The target was a bacterial protein of the RidA family. Its site was a helical surface where hydrophobic side chains lay among polar ones, bordered by a loop containing a pair of glycines.

Target sequence: MQSGAVYSDQAPAAVGPYSQARWAGDFLFVSGQIGLEPAKGQLVNGGVQFQAIQAMRNLAAILQAAGLGWTQVVKVTIFLANMVDFAVVNQAYASFFEEGAALPARVCVAVAGLPKGALVEIEAVACKG

The starting design was a helical minibinder of 74 residues: SNDASAPLAKEIFELLSPEDQEYIRSMAAYFGKDMDDPRQVREFFKKYPNGMRDAIREMYGEEEVAALFEELLR

Here is the predicted structure of the unmutated complex.
């Protein structure tokens, strides 16, 4: 793998100057994911809740391609189009972690805008060790 | 749980377009939910009601289906 880039065909293809994820030592830096359905490259129906679920599924696919799972994720950043969506997104996000699991460090902020008019974008950093 | 609400949930799911049914079935399967089982359909809808509201409104705009869905969530 050149420069430690990671690719999964179960997540939206990188259609610009970035990798889906990249290794740096023991750390995997995963590009931010929005609620795009991988095959169609379109935002999923169902508003912010289904977009958050799909963004997390996209992250999971990329992690899996690197041989990792949610237990190796150490940092998550959540970007919202509107902070009123925090509770709904938080509930969708939480559904990807087992009860009692060690949870990643996290920040959640609202931003002026997201690609393709997405309502949520989520990025992750994982550690294999 | 109310057994009458589980058949209603399945009926609501079957009113969605085939494309939406396929996508939602894939999403629910990710969480181990079988959308052929009316009780599991009901569980999925109650866990993610906002996404379902938006999908119903965006696809059909039908007030009757939306009203049935809100009755299910009670």
């Amino acid at each position: 793998m050149q420069s430690g880039a990671v690719y999964s065909d179960q997540a939206p293809a990188a259609v610009g100057p970035y990798s889906q994820a990249r290794w740096a030592g023991d750390f995997l830096f995963v590009s931010g994911q929005i609620g795009l359905e991988p095959a169609k490259g379109q935002l999923v129906n169902g508003g912010v809740q289904f977009q958050a679920i799909q963004a997390m599924r996209n992250l999971a696919a990329i992690l899996q391609a690197a041989g990792l799972g949610w237990t190796q994720v150490v940092k998550v950043t959540i970007f919202l189009a509107n902070m009123v969506d925090f509770a709904v997104v938080n509930q969708a996000y939480a559904s990807f972690f087992e009860e009692g699991a060690a949870l990643p460090a996290r920040v959640c902020v609202a931003v002026a805008g997201l690609p393709k008019g997405a309502l949520v974008e989520i990025e992750a950093v994982a550690c294999k060790g | 749980s109310n057994d009458a609400s589980a058949p209603l949930a399945k009926e609501i799911f079957e009113l969605l377009s085939p494309e939406d049914q396929e996508y939602i079935r894939s999403m629910a399967a990710y969480f181990g939910k079988d959308m052929d089982d009316p009780r599991q359909v009901r569980e999925f809808f109650k866990k993610y009601p906002n996404g379902m509201r938006d999908a119903i409104r965006e696809m059909y705009g039908e007030e009757e289906v939306a009203a049935l869905f809100e009755e299910l969530l009670r």

All structures and binding outcomes described here were computed, not measured.

On the target, Phe50, Ile53 and Phe96 formed the hydrophobic part of the site, with Gln49, Arg57, Gln91 and Ser95 around them and the loop running from Val44 to Gly47. The binder faced them with helices 2, 3 and 4 and the loop before helix 4. Every edit was made in the binder, on the best design so far.

The first candidate, Asp54Ser in helix 4, made the modelled interaction much weaker. Asp54 had rested against Gly46 and Gly47 of the target loop, and with serine the binder could not be placed reliably. Glycines leave their backbone exposed, and the shorter side chain may have covered it less well.

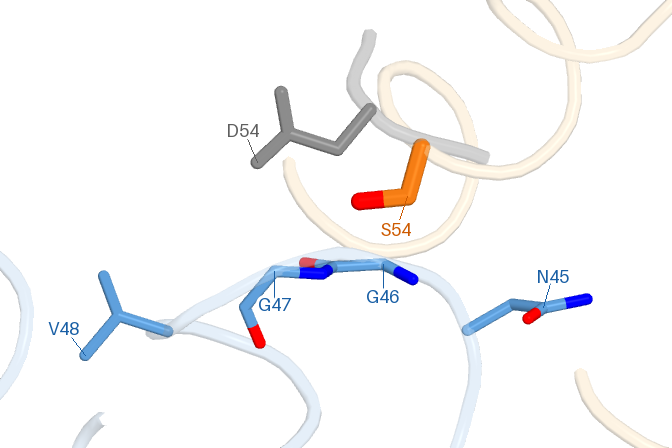
Asp54Ser overlaid on the earlier pose near target Gly46 and Gly47, with the old side chain in gray, the new one in orange and target residues in blue. The close-ups each come from a single predicted structure, whose polar contacts are dashed; the discussion ignores those that don't recur across predictions.

With Phe31Leu/Asn50Leu, the modelled interaction got weaker. Leu31 in helix 2 still touched target Ile53 and Phe96, while Leu50 in helix 4 kept the backbone hydrogen bond to target Gln49 and the packing against Gln49 and Val88. These unchanged contacts did not explain the loss.

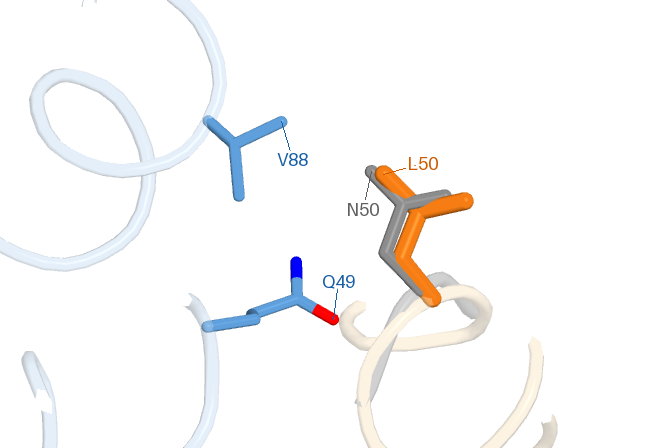
Asn50Leu beside target Gln49 and Val88.

Glu19Lys/Phe44Arg weakened the predicted interaction greatly and left no dependable pose. Glu19 in helix 2 had formed a salt bridge with target Lys40, and Phe44 in helix 3 had leaned on target Phe50. Facing a lysine with another lysine, or a hydrophobic ring with a charge, could each have been costly.

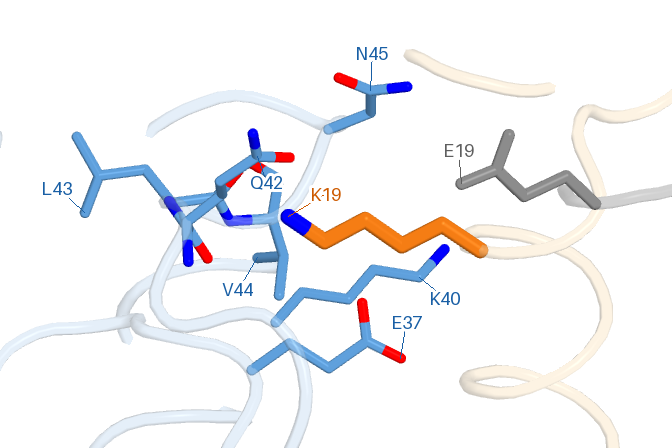
Glu19Lys on the earlier pose, near target Glu37 and Lys40.

The next candidate, Glu19Trp/Tyr30Phe/Asp54Pro, was modelled to interact far more weakly. Its placement was uncertain, so only the old contacts offered clues. The edits removed the charge paired with target Lys40, took the hydroxyl off the ring lying against target Arg57 and Phe96, and put a proline, which tends to disrupt helices, where helix 4 met the target's glycines.

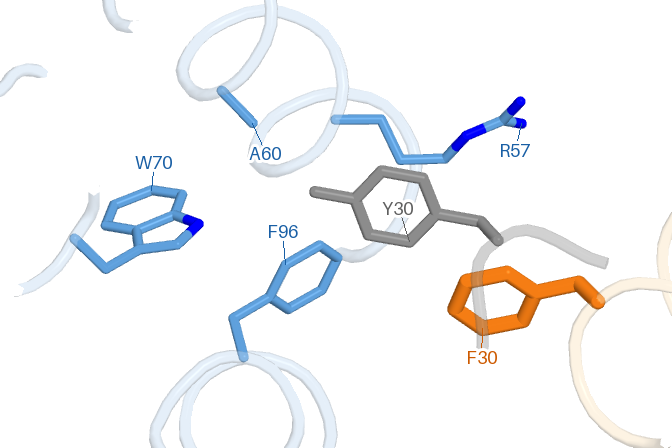
Tyr30Phe on the earlier pose, with target Arg57, Ala60, Trp70 and Phe96.

Ser26Trp, alone in helix 2, produced a large drop in predicted strength. The serine had hydrogen-bonded to target Arg57, whereas the tryptophan lay against target Pro38 and Gln54. The new packing apparently could not replace a polar partner for the arginine.

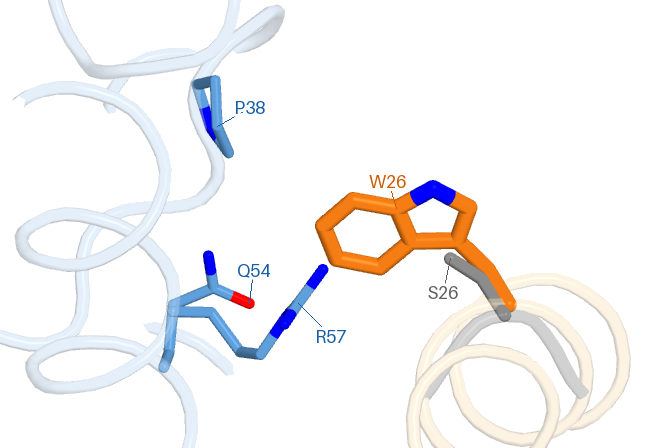
Ser26Trp with target Pro38, Gln54 and Arg57.

Asp20Thr/Tyr23Trp/Ser26Gln, all in helix 2, left the modelled interaction much weaker. The original residues had hydrogen-bonded to target Asn45, Gln54 and Arg57, respectively, and Tyr23 had also touched target Glu37 and Val44. The replacements could form hydrogen bonds too, but perhaps with unsuitable reach or geometry. No trustworthy pose emerged to settle the question.

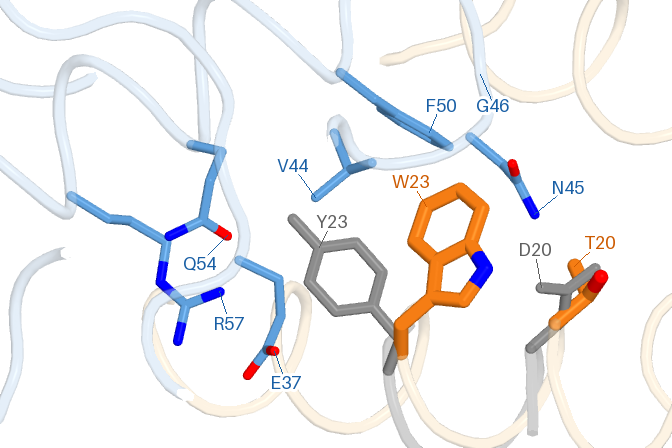
Tyr23Trp and Asp20Thr near target Val44, Asn45, Phe50 and Gln54.

After Phe31Met, predicted binding was far weaker, and the binder had no well-defined position. The phenylalanine had sat against target Ile53 and Phe96. Methionine is hydrophobic but flexible, so the result suggested that this spot depended on the shape of a flat, rigid ring as well as on its nonpolar character.

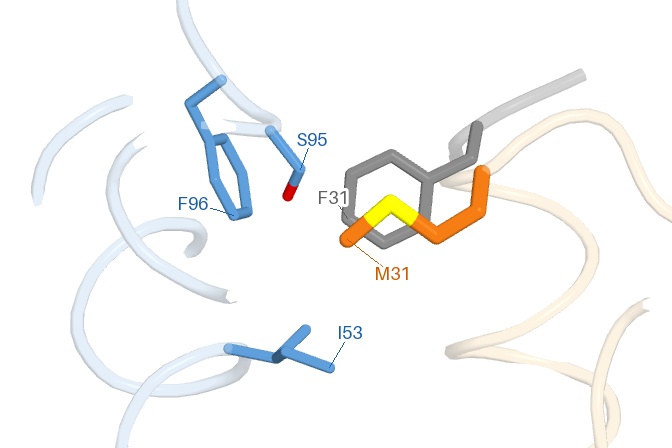
Phe31Met with target Ile53, Ser95 and Phe96.

Met27Leu/Gln40Asp/Ala55Phe made the modelled interaction stronger, and all three edits were carried forward. Leu27 in helix 2 kept methionine's contacts with target Phe50 and Ile53, and position 40 in helix 3 had no lasting contact before or after. In helix 4, Ala55 had only grazed target Gly46, while Phe55 spread across target Asn45, Gly46 and Phe50. That added coverage was a plausible source of the gain, though no candidate isolated it.

Nearby contacts shifted too. Binder Tyr23 gave up target Glu37 and Gln54 for packing against Phe50 and a hydrogen bond to the Asn45 backbone. Binder Glu58 gained a hydrogen bond to the backbone of target Gly46, and binder Asp20 lost its bond to target Asn45.

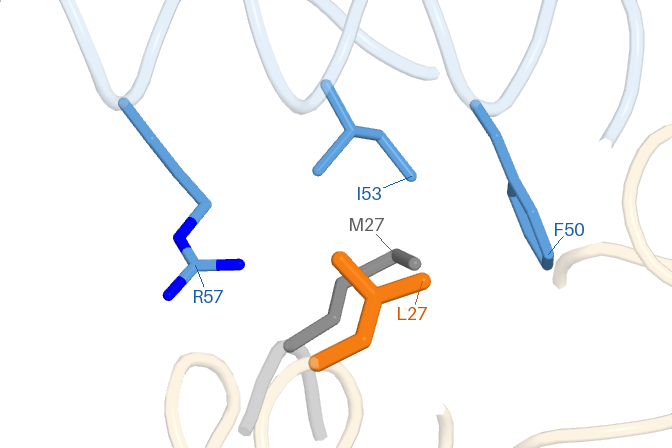
Met27Leu with target Phe50, Ile53 and Arg57.

Asn50His/Met59Arg, both in helix 4, strengthened the predicted interaction, and this candidate became the best design so far. Like the asparagine, His50 made a backbone hydrogen bond to target Gln49 and lay against Gln49 and Val88. Arg59 only brushed target Asn45, as methionine had, and binder Tyr23 lost its bond to that residue's backbone. The contacts gave no clear reason for the gain.

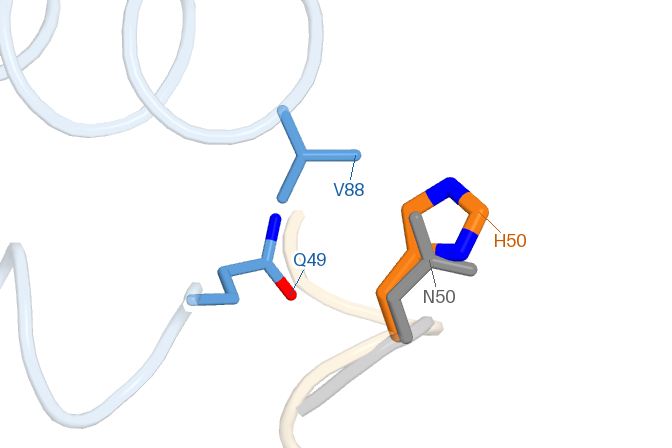
Asn50His beside target Gln49 and Val88.

With Phe44Pro/Lys47Arg/Arg59Lys, the modelled interaction became weaker. Arg47 in helix 3 preserved the backbone hydrogen bond to target Gln91, and Lys59 stayed at the fringe of target Asn45. Pro44 no longer reached target Phe50, nor did binder Ile24, and binder His50 lost its packing against target Gln49, although binder Tyr48 gained some against target Ser95. The proline may have disturbed helix 3, but its effect was not separated from the others.

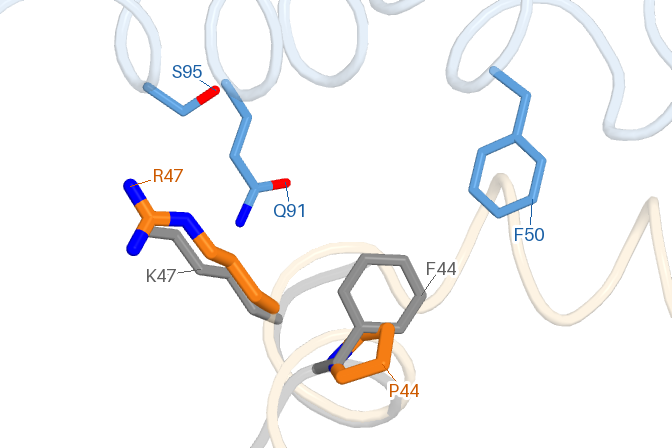
Lys47Arg and Phe44Pro with target Phe50, Gln91 and Ser95.

Leu27Gly/Phe44Asn/Arg59Phe sharply weakened the modelled interaction, and no credible pose remained. Leu27 had covered target Phe50 and Ile53, whereas glycine has no side chain to offer and tends to destabilize helices. Asn44 replaced a ring near target Phe50 with a polar group, and position 59 had been marginal. Loss of hydrophobic cover was a likely contributor.

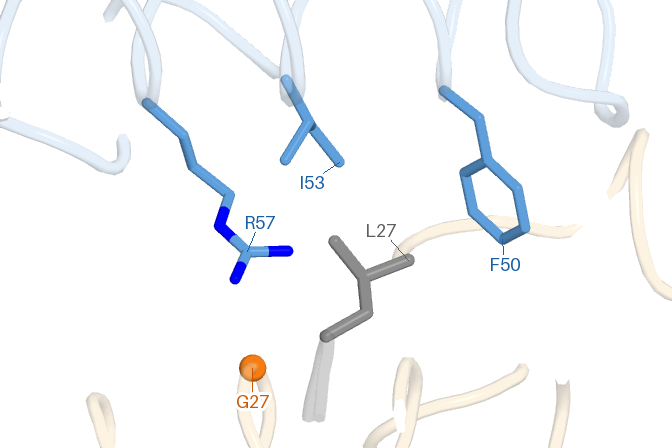
Leu27Gly on the earlier pose, with target Phe50, Ile53 and Arg57.

For Tyr30Asp/Tyr48Asn, the computed interaction was much weaker. Asp30 formed a salt bridge with target Arg57 in place of the ring's packing against Arg57 and Phe96. Asn48, in the binder's loop, still touched target Gln49 but lost Ile53 and the hydrogen bond to Ser95. Binder Leu27 picked up target Arg57, while binder Tyr23 left target Phe50. The new charge pair seemed a poor exchange for the aromatic surface given up.

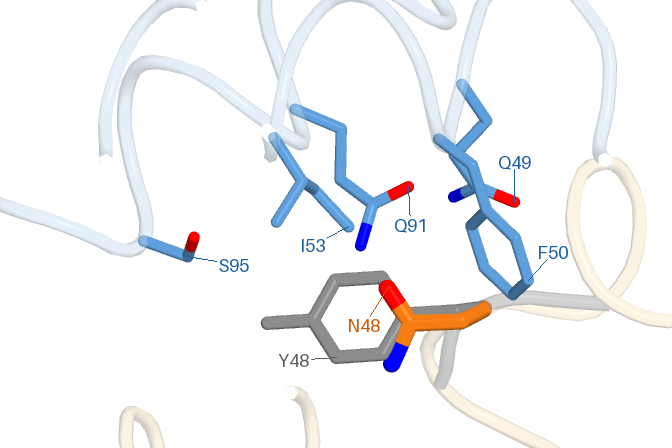
Tyr48Asn near target Gln49, Ile53 and Ser95.

Tyr48Phe/Gly51Ser brought a large loss of predicted strength, with no reliable placement. The first edit removed the hydroxyl from the tyrosine that had hydrogen-bonded to target Ser95. The second added a side chain where helix 4 made a backbone hydrogen bond to target Gln49. Either a missing bond or crowding could have been responsible.

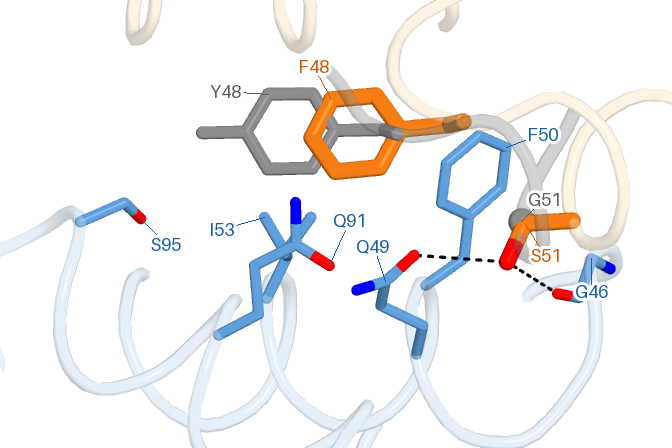
Tyr48Phe and Gly51Ser near target Gln49, Phe50, Ile53 and Ser95.

Gly51Trp by itself made the modelled interaction far weaker, and the pose became uncertain. The glycine's backbone bond to target Gln49 implied a close approach, probably with no room for an indole ring. This reading also fitted the preceding candidate, without proving that serine was too large.

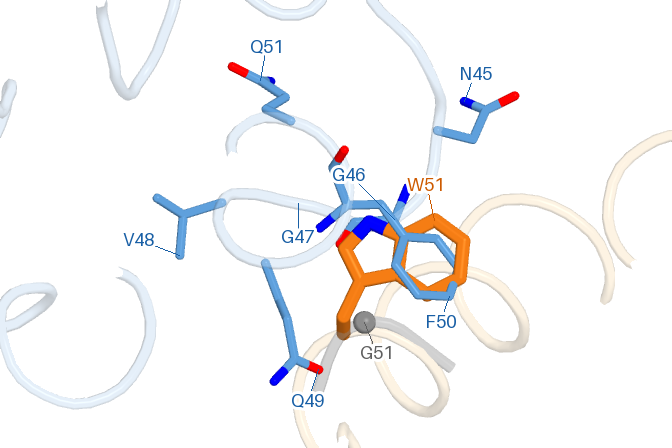
Gly51Trp on the earlier pose, beside target residues Asn45 through Gln51.

Phe31Tyr weakened predicted binding by a wide margin. In the best design so far, Phe31 lay against target Ile53, Ser95 and Phe96. Tyrosine kept Ile53 and hydrogen-bonded to Ser95, but lost Phe96. Accommodating the hydroxyl may have drawn the ring away from its aromatic partner, at a cost the new bond did not repay.

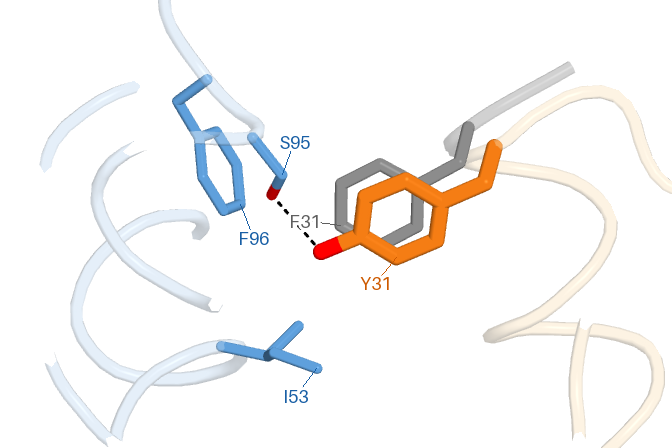
Phe31Tyr with target Ile53, Ser95 and Phe96.

The candidate carrying Ser26Trp/His50Asn had a weaker modelled interaction. Trp26 rested against target Gln54 and Arg57 but lacked serine's hydrogen bond to the arginine. Asn50 kept its contacts with target Gln49 and lost Val88, and binder Tyr23 and Ile24 both came away from target Phe50. The direction matched Ser26Trp alone, though the reversion at position 50 could have contributed.

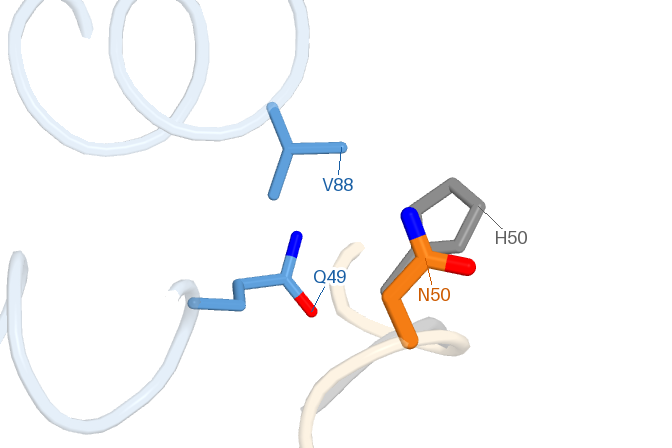
His50Asn beside target Gln49 and Val88.

With Ser26Asp, the modelled interaction got stronger, and the edit was kept. The hydrogen bond to target Arg57 became a salt bridge, with no other change in contacts. A short, negatively charged side chain probably complemented the arginine better than a neutral hydroxyl, which also fitted the losses seen with bulky, uncharged tryptophan.

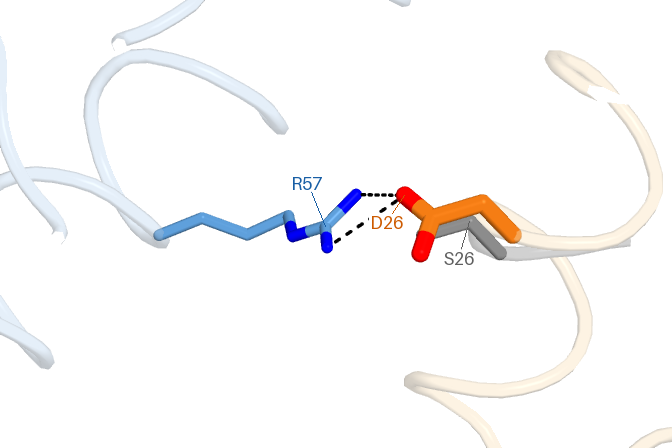
Ser26Asp with target Arg57.

Ala66Leu left the predicted interaction essentially unchanged and was not carried forward. Neither side chain at this helix 5 position made sustained contact with the target. Binder Lys47 lost its backbone hydrogen bond to target Gln91, at no evident cost.

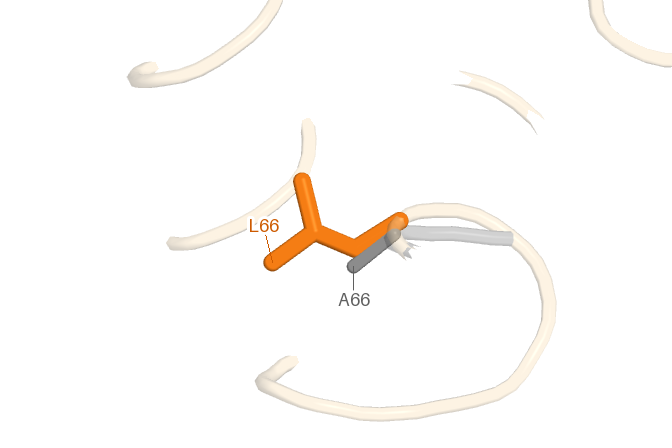
Ala66Leu, with no target residue near enough to be drawn.

The best design overall was the Ser26Asp candidate, which differed from the start by Ser26Asp/Met27Leu/Gln40Asp/Asn50His/Ala55Phe/Met59Arg. Its modelled interaction was much stronger than that of the starting design, and its interface was predicted with confidence.

Its sequence: SNDASAPLAKEIFELLSPEDQEYIRDLAAYFGKDMDDPRDVREFFKKYPHGMRDFIRERYGEEEVAALFEELLR

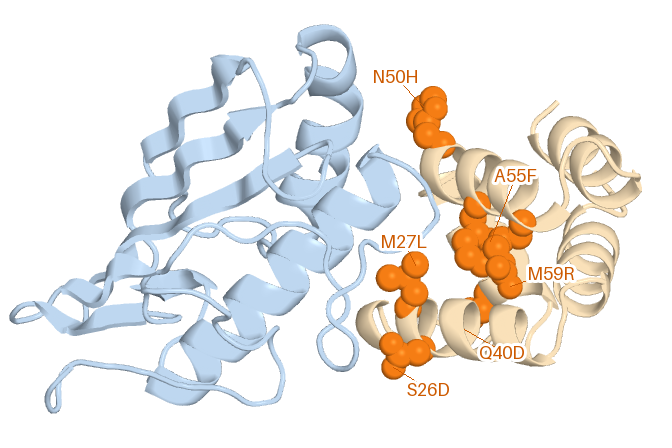
The whole final complex, with the target in pale blue, the binder in pale orange and side chains that differ from the start as orange spheres.

The predictions favored a binder that surrounded target Phe50 with hydrophobic side chains, here Tyr23, Ile24, Leu27, Met52 and Phe55. They also favored aromatic rings at binder positions 30, 31 and 48, which between them covered target Ile53 and Phe96. The evidence was clearest for phenylalanine at 31, where methionine and tyrosine each fared much worse. Target Arg57 was best served by aspartate at binder position 26, with the ring of Tyr30 retained alongside it.

Along helix 4, the predictions favored glycine at 51 for a close approach to target Gln49, and Asp54, Phe55 and Glu58 against the target loop. Binder His50 was compatible with target Gln49 and Val88, but like Leu27, Asp40, Phe55 and Arg59, it arrived in a group, and its individual value remained unknown. The changes to avoid, as modelled, were bulk at binder positions 26 and 51, serine at 54, and trading aromatic packing for a new polar contact. Combined edits also suggested, less firmly, keeping new prolines and glycines out of the contacting helices and retaining the binder's phenylalanine at 44.